Minibinder designs against a Gammaproteobacteria thioesterase family protein

Target, the thioesterase family protein: MRVTMPTPEQVRQLPELARVRVPKEWEDMNGHVNVKHHLTMYDLTSDPLLELLGISEEWVRTQRVGLFDLEHHIWFLQEVHVGEEISLFLRFTARNEKRVQGHVFLLNITHDRLASVVEFVSAAADLDARRTVPLPVVVANGIDVLMARQRALDWTAPPSGAISI

Starting minibinder: SVTLPNGITVEVEVDSPDVEVTIEIDPDDPDTADITIKGFEDLLLPVELTIEITGFSPGEPFSYHIRREF

Predicted starting complex, target first:
């Protein structure tokens, strides 16, 4: 299936999780910033995501449940360069009892261009038993609130066609 | 590793003896590399992957997809 990406204006309608200025140390000897560093930027969304859901670090520590990436599909669209400002935006698209599906969009603010997109599926897991568990109620409710707000948007998140929950 | 028709090369290495990693070109989408991580025992086993991507061109978007199999 051909995938249509949202515009920068559409992406800005979503919650912003992180903002990064591309550092010089990501530049290689040829003056390029390897697209693998898009993954480095996606890693920065972990703590802001919990905060967005209203979940404290203490709660995670006491409940001993984490979210683990089971599957993801990444589109690399444009390179970024040193000194450019990048923001990351989140959209949840579906969930069931144990899993959540969503997208993170990497937007180059400096040039108003979408640089990459990830579609992900994550599962809740018991950190001690090391097996999947149902999404904690507070997590599931937070996801549902966000999805309800975002259903009013007039665009849909790009499906890879390879991910289902 | 695989090299996509547009010249982009994707290489994946894993630093764990407990998993096996395969990579191939998606038969239905030549601009996508499919990466499968096959683990033996533990969903939560931390696995460190090194992904190397070369040949990327701004005019030629590409994708990769990673999934776990048990």
């Amino acid at each position: 299936m051909r995938v249509t990406m949202p515009t920068p204006e559409q992406v800005r309608q979503l919650p912003e999780l992180a903002r990064v200025r591309v550092p010089k140390e990501w530049e290689d000897m040829n003056g390029h910033v390897n697209v693998k560093h898009h993954l480095t930027m996606y890693d920065l969304t972990s703590d802001p995501l919990l905060e967005l859901l209203g979940i404290s670090e203490e709660w995670v520590r006491t409940q001993r449940v984490g979210l683990f990436d089971l599957e993801h599909h990444i589109w690399f669209l444009q390179e970024v360069h040193v000194g450019e400002e990048i923001s990351l935006f989140l959209r949840f698209t579906a969930r069931n009892e144990k899993r959540v599906q969503g997208h993170v969009f990497l937007l180059n603010i400096t040039h108003d261009r979408l640089a990459s997109v990830v579609e992900f599926v994550s599962a809740a897991a018991d950190l001690d038993a090391r097996r999947t568990v149902p999404l904690p109620v507070v997590v599931a409710n937070g996801i549902d609130v966000l999805m309800a707000r975002q259903r009013a948007l007039d665009w849909t998140a790009p499906p890879s066609g390879a991910i289902s929950i | 590793s695989v090299t996509l028709p547009n010249g982009i090369t994707v290489e994946v290495e894993v630093d764990s003896p407990d998993v096996e990693v395969t990579i191939e070109i998606d038969p239905d989408d030549p601009d996508t590399a499919d990466i499968t991580i096959k683990g033996f025992e533990d969903l939560l086993l931390p696995v460190e992957l090194t992904i190397e991507i070369t040949g990327f061109s701004p005019g030629e978007p590409f994708s990769y997809h990673i999934r776990r199999e048990f």

The site centred on a target strand running from Leu70 to Phe76, which paired backbone to backbone with the binder's last strand, Phe62 to Arg68. At one end, binder Ile53 and Phe56 covered target Val35 and Phe76. At the other, the binder's helix met target Phe68 and Arg131.

All structures and binding effects here were computed, not measured, and may be mistaken. Each design was made from the parent sequence, meaning the best one up to that point.

1. T32H+L43I changed a strand threonine that grazed target His73 and a helix leucine that rested on target Arg131. In a word, the prediction was worse, and the parent sequence stayed. The variant could not be placed reliably on the target, so no contacts explained the loss.

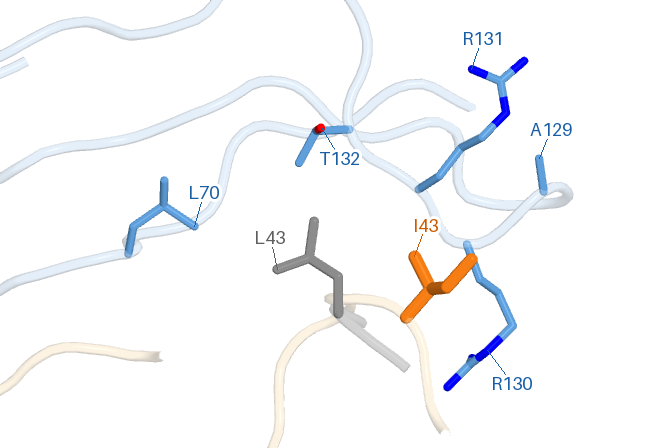
L43I near target Leu70 and Ala129 to Thr132, with the old side chain gray, the new one orange and target residues blue. Here and below, any dashes link polar atoms that lie close in one sampled model; some don't hold up in repeat predictions, and the text doesn't count them.

2. P46N+F56W+S57N replaced a proline that brushed target Arg130, a loop phenylalanine against target Val35, Phe76, Gln78 and Glu79, and a serine with no lasting contact. In the modelled complex, this variant bound more favorably and became the parent sequence. Trp56 touched target Leu77 in place of Glu79, and binder Gly59 gained a backbone hydrogen bond to Leu77. The larger ring may have covered this patch better, though no swap was isolated.

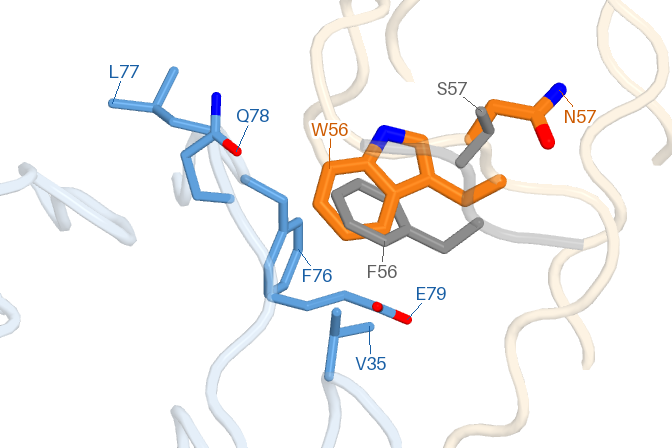
F56W+S57N beside target Val35 and Phe76 to Glu79.

3. P58G+I66V altered a loop proline lying on target Glu79 and a strand isoleucine paired with target His72. Carrying both, the binder was predicted to bind better, and they were kept. Val66 preserved the pairing, Gly58 made no stable contact, and binder Glu41 picked up target Arg131 and Thr132. A more flexible loop or smaller strand residue perhaps let the binder settle differently.

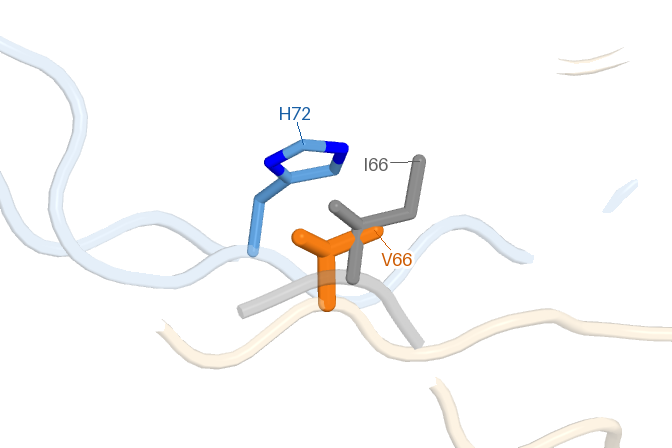
I66V opposite target His72.

4. L45I+F62V changed a helix leucine nestled among target Phe68, Ala125, Arg130 and Arg131, and a strand phenylalanine paired with and leaning on target Phe76. The pair was likely very detrimental to binding and was dropped. No dependable pose emerged. Branching near the backbone may have suited the helix poorly, or valine may have been too small to replace the ring.

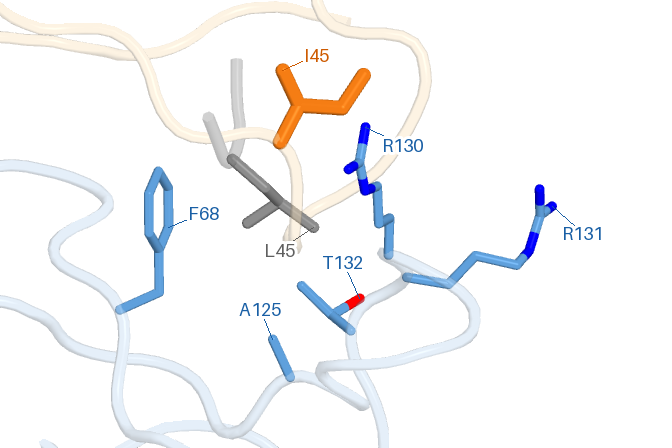
L45I laid onto the parent sequence's pose, with target Phe68, Ala125 and Arg130 to Thr132.

5. E60S+S63D+V66A involved a loop glutamate without a steady partner, a strand serine contacting target His73, Ile74 and Trp75, and the valine against target His72. The computed verdict was far worse, and nothing was kept. The complex was too uncertain to read, but a new charge and reduced packing could both have weakened the paired strand.

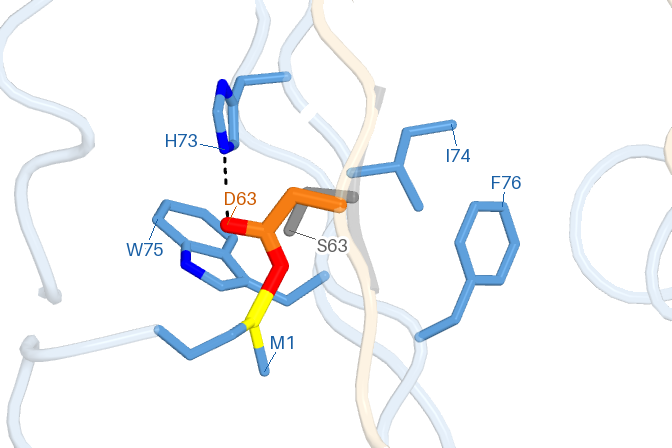
S63D with target Met1 and His73 to Phe76.

6. L45Y+W56K+S63L replaced the leucine on target Phe68, the tryptophan over target Val35 and Phe76 to Glu79, and the serine hydrogen-bonded to target His73. As modelled, the variant bound far less favorably than the parent sequence, which stood. It found no reliable placement. Three parts of the interface changed together, so the blame could not be divided.

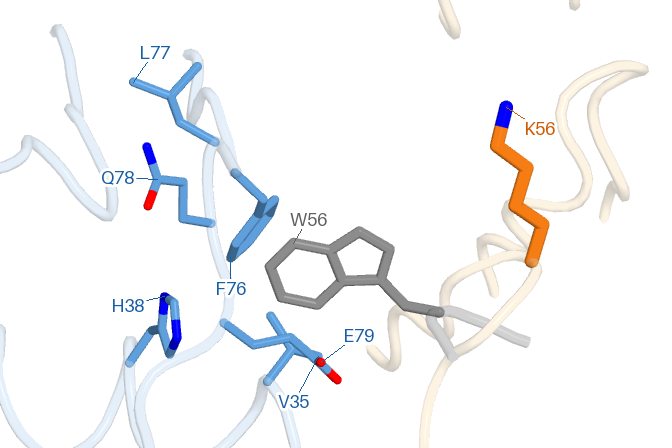
W56K laid onto the parent sequence's pose, with target Val35, His38 and Phe76 to Glu79.

7. L45D+V66I exchanged the leucine between target Phe68 and Arg131 and restored isoleucine opposite target His72. With these swaps, the binder was expected to bind worse, and neither was retained. Asp45 formed a salt bridge with target Arg130 and Ile66 kept the pairing, but binder Glu41 lost target Arg131 and Thr132. The ion pair probably did not repay the lost nonpolar packing.

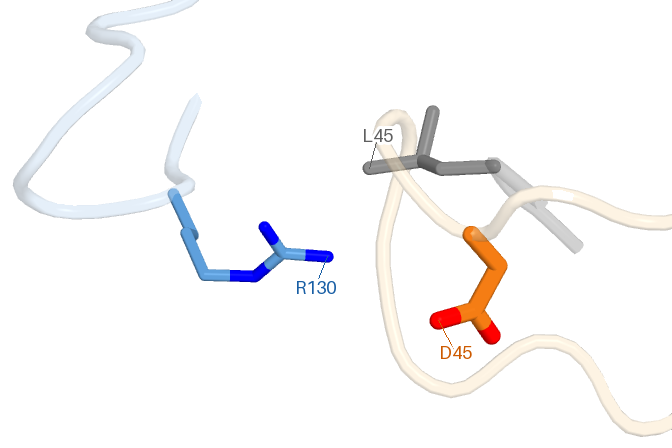
L45D beside target Arg130, with the old binder laid onto the new pose.

8. L45P+I53D changed that same helix leucine and a strand isoleucine lying on target Val35 and Phe76. The combination was likely detrimental to binding and was set aside. Pro45 only skimmed target Arg130, while Asp53 hydrogen-bonded to target Asn34 and the Val35 backbone but left Phe76. Again, polar contacts seemed a poor trade for hydrophobic ones.

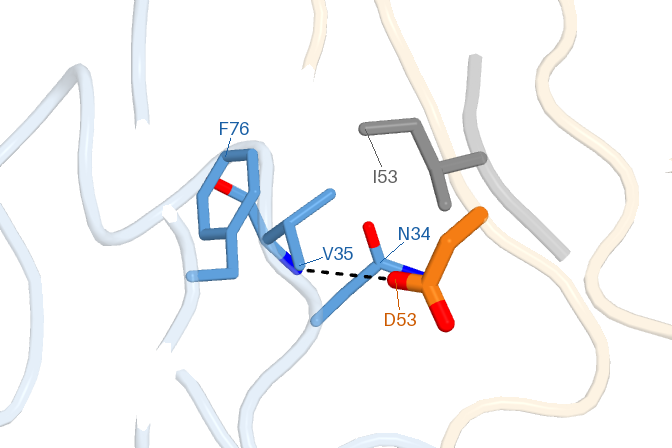
I53D with target Asn34, Val35 and Phe76.

9. E41R+S63E+F70Y replaced the helix glutamate hydrogen-bonded to target Thr132, the serine at target His73, and the terminal phenylalanine on target Leu70. In short, the prediction was far worse, leaving the parent sequence unchanged. Arg41 sat near target Arg99, Glu63 kept His73 but lost the bond to Ile74's backbone, and Tyr70 disengaged. Binder Arg68 also unpaired from target Leu70. Charge repulsion and a frayed strand were plausible causes.

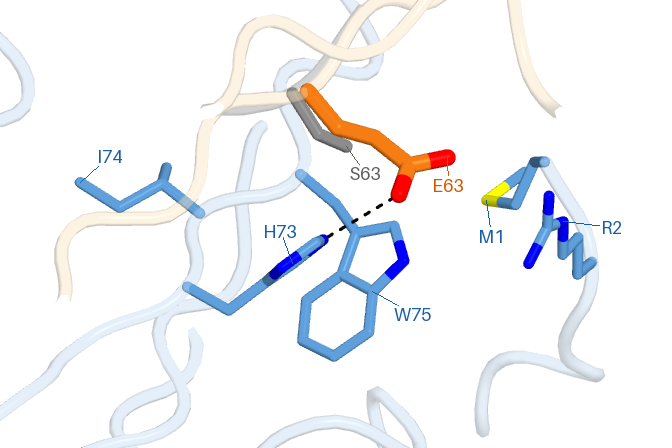
S63E with target Met1, Arg2 and His73 to Trp75.

10. E48K+I51V+G59K altered two loop positions and one strand position, none in regular contact with the target. In the computed complex, the variant bound more favorably, and it became the parent sequence. Of the new residues, only Lys59 reached the target, lightly, at Leu77. Binder Gly58 gained a backbone hydrogen bond with target Glu79, and binder Arg67 a salt bridge with target Glu71, suggesting an indirect benefit.

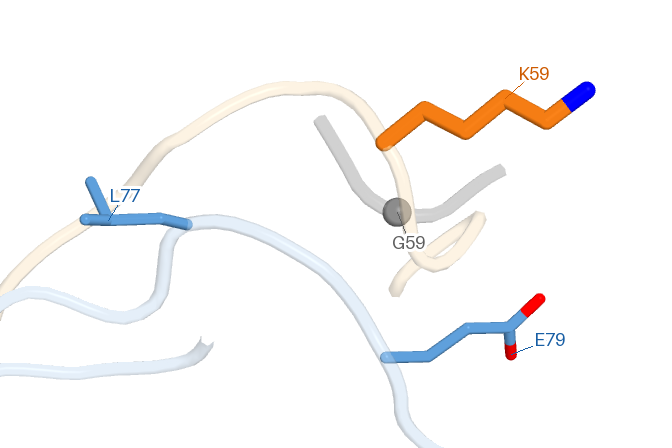
G59K near target Leu77 and Glu79.

11. L45V+W56D+R68H changed the leucine on target Phe68, the tryptophan over target Val35 and Phe76, and a strand arginine salt-bridged to target Asp69. Carrying these, the binder was predicted to bind far worse, so they were discarded. Val45 and Asp56 made only glancing contacts, and His68 stayed paired with target Leu70 without the salt bridge. Losing packing at both ends of the site probably mattered.

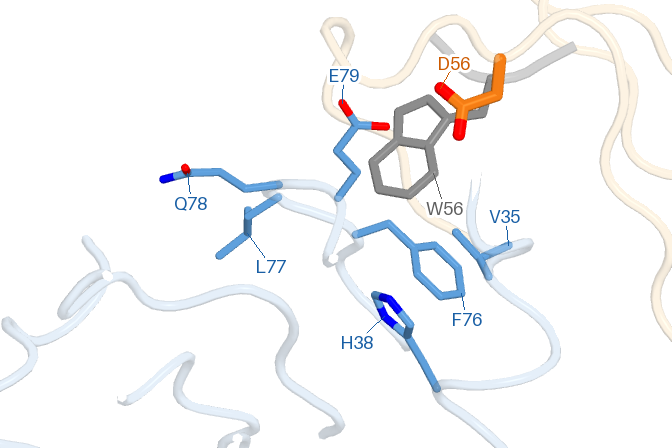
W56D with target Val35, His38 and Phe76 to Glu79.

12. I8V+E41T+N57T involved a strand isoleucine outside the interface, the glutamate on target Arg131 and Thr132, and a loop asparagine grazing target Glu79. The set was likely harmful to binding and was not kept. Thr41 held no contact, and binder Leu45 left target Phe68, Arg130 and Arg131 as binder Leu43 and Leu44 moved in. The helix had apparently found a poorer seat.

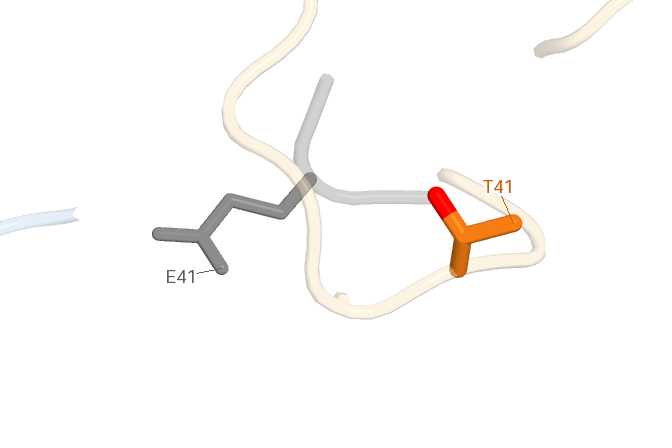
E41T with the old binder laid onto the new pose and no target residue close enough to draw.

13. D29L+E41D+W56Y replaced a loop aspartate just reaching target Met1, the glutamate at target Thr132, and the tryptophan spanning target Val35, His38 and Phe76 to Glu79. The predicted result, put briefly, was far worse, and the parent sequence remained. Leu29 lay against target Met1, but the shorter Asp41 lost Thr132. Tyr56 hydrogen-bonded to the target backbone at Leu77 and Gln78 while giving up His38 and Phe76. Either loss could have contributed.

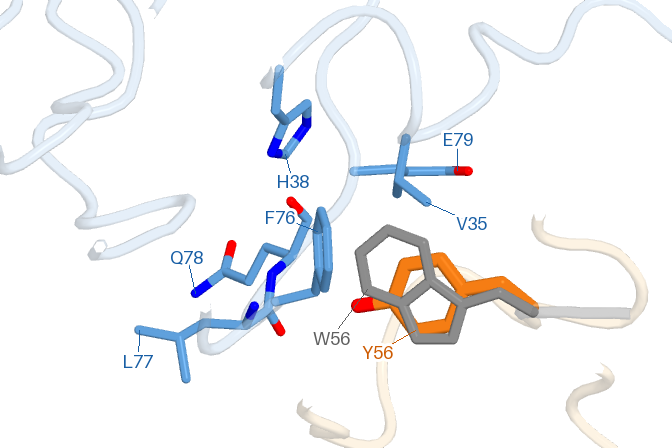
W56Y with target Val35, His38 and Phe76 to Glu79.

14. V12A+I23V+I37K changed three strand residues with no persistent target contact. Modelled with the target, this variant bound more favorably and became the parent sequence. Lys37 merely brushed target Leu70. In the helix, Glu41 let go, while Asp42 formed a salt bridge with target Arg131 and Asn46 hydrogen-bonded to target Arg130. The swapped residues' own contacts did not explain the gain; repacking within the binder may have moved the helix.

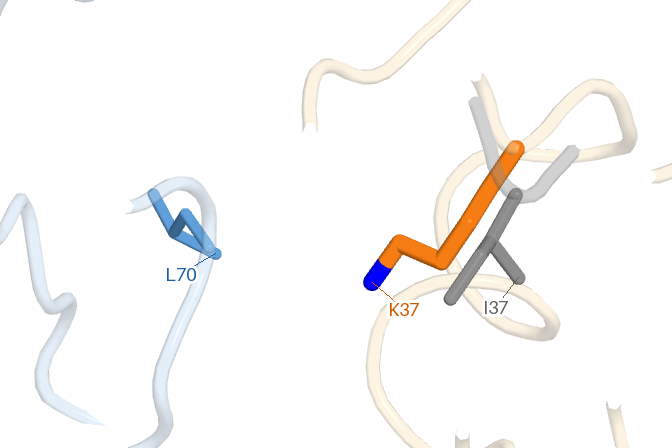
I37K near target Leu70.

15. D29I+Y64F exchanged the aspartate, now against target Arg2, and a strand tyrosine on target Ile74 and Phe76. With this pair, the binder was computed to bind far worse, and both were dropped. Ile29 lost contact, Phe64 kept target Ile74 but not Phe76, and the binder shifted. The tyrosine hydroxyl may have helped position the ring, although its effect was not separated from that of D29I.

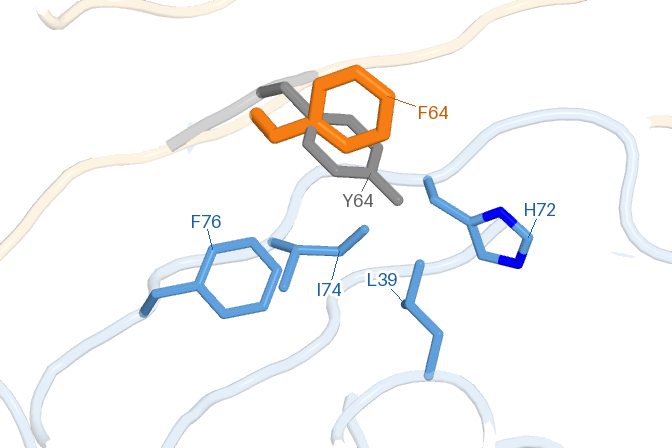
Y64F with target Leu39, His72, Ile74 and Phe76.

16. G39V+N46D+P61G altered a strand glycine with no stable target contact, the asparagine bonded to target Arg130, and a loop proline on target Leu77. Together they were likely very damaging to binding and were not carried forward. No trustworthy pose was obtained. Aspartate could in principle pair with arginine, so crowding at position 39 or a loosened loop were also possible causes.

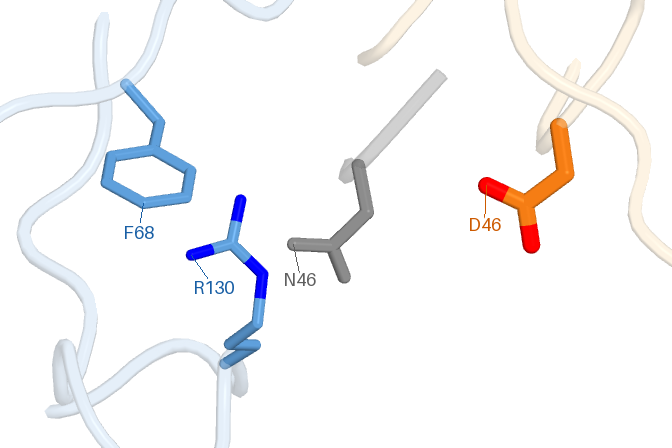
N46D laid onto the parent sequence's pose, with target Phe68 and Arg130.

17. K59W+Y64L+R68H replaced the lysine skimming target Leu77, the tyrosine on target Ile74 and Phe76, and the arginine on target Leu70 and Glu71. Summed up, the prediction was far worse, and the parent sequence held. Trp59 still hardly touched, Leu64 kept both partners, and His68 paired with target Leu70. However, the binder shifted, and its Asp42 and Leu45 lost contacts with target Arg131. Changes along the strand may have unseated the helix.

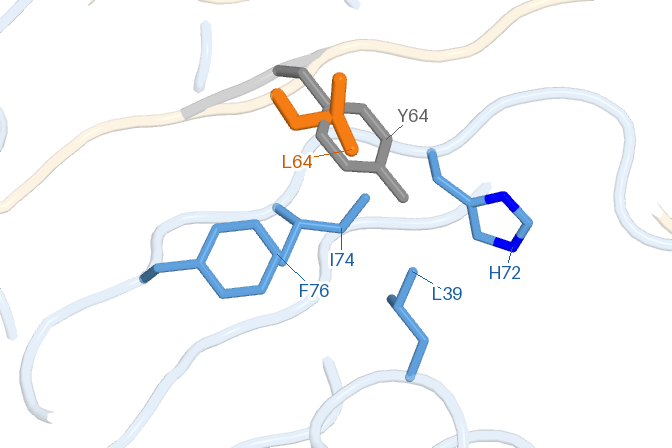
Y64L with target Leu39, His72, Ile74 and Phe76.

Design 14 was the best overall and was predicted to bind far better than the start. It accumulated P46N+F56W+S57N, P58G+I66V, E48K+I51V+G59K and V12A+I23V+I37K.

Final sequence: SVTLPNGITVEAEVDSPDVEVTVEIDPDDPDTADITKKGFEDLLLNVKLTVEITGWNGKEPFSYHVRREF

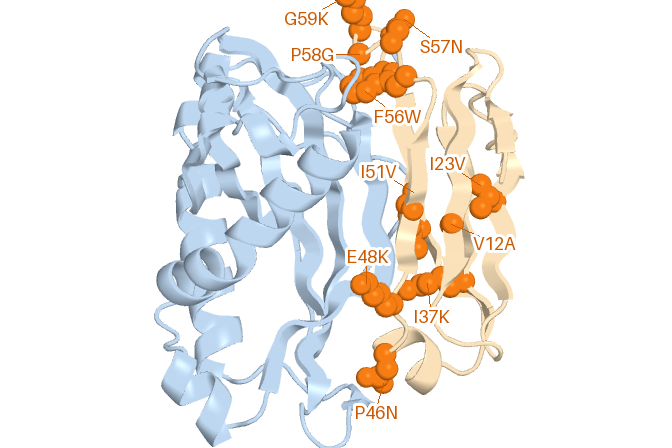
The whole final complex, with the target pale blue, the binder pale orange and side chains that differ from the start as orange spheres.

The predictions favored a binder strand paired along target His72 to Phe76 and anchored at both ends, though every side-chain preference was inferred from grouped swaps. The strand did best with aromatic Phe62 and Tyr64, small polar Ser63, compact Val66 and long Arg68. At one end, hydrophobic Ile53 and the broad ring of Trp56 covered target Val35 and Phe76. At the other, Leu45 sat on target Phe68, while acidic Asp42 and polar Asn46 engaged target Arg131 and Arg130.

The predictions disfavored designs that replaced binder Leu45, Trp56 or Tyr64, even with similar residues, put a charge at positions 45, 53 or 56, or enlarged Ser63. Replacing binder Glu41 while it held target Thr132 also accompanied losses. After the design that introduced Trp56, gains came with the anchors intact and the swaps mostly at the rim of the interface or away from it.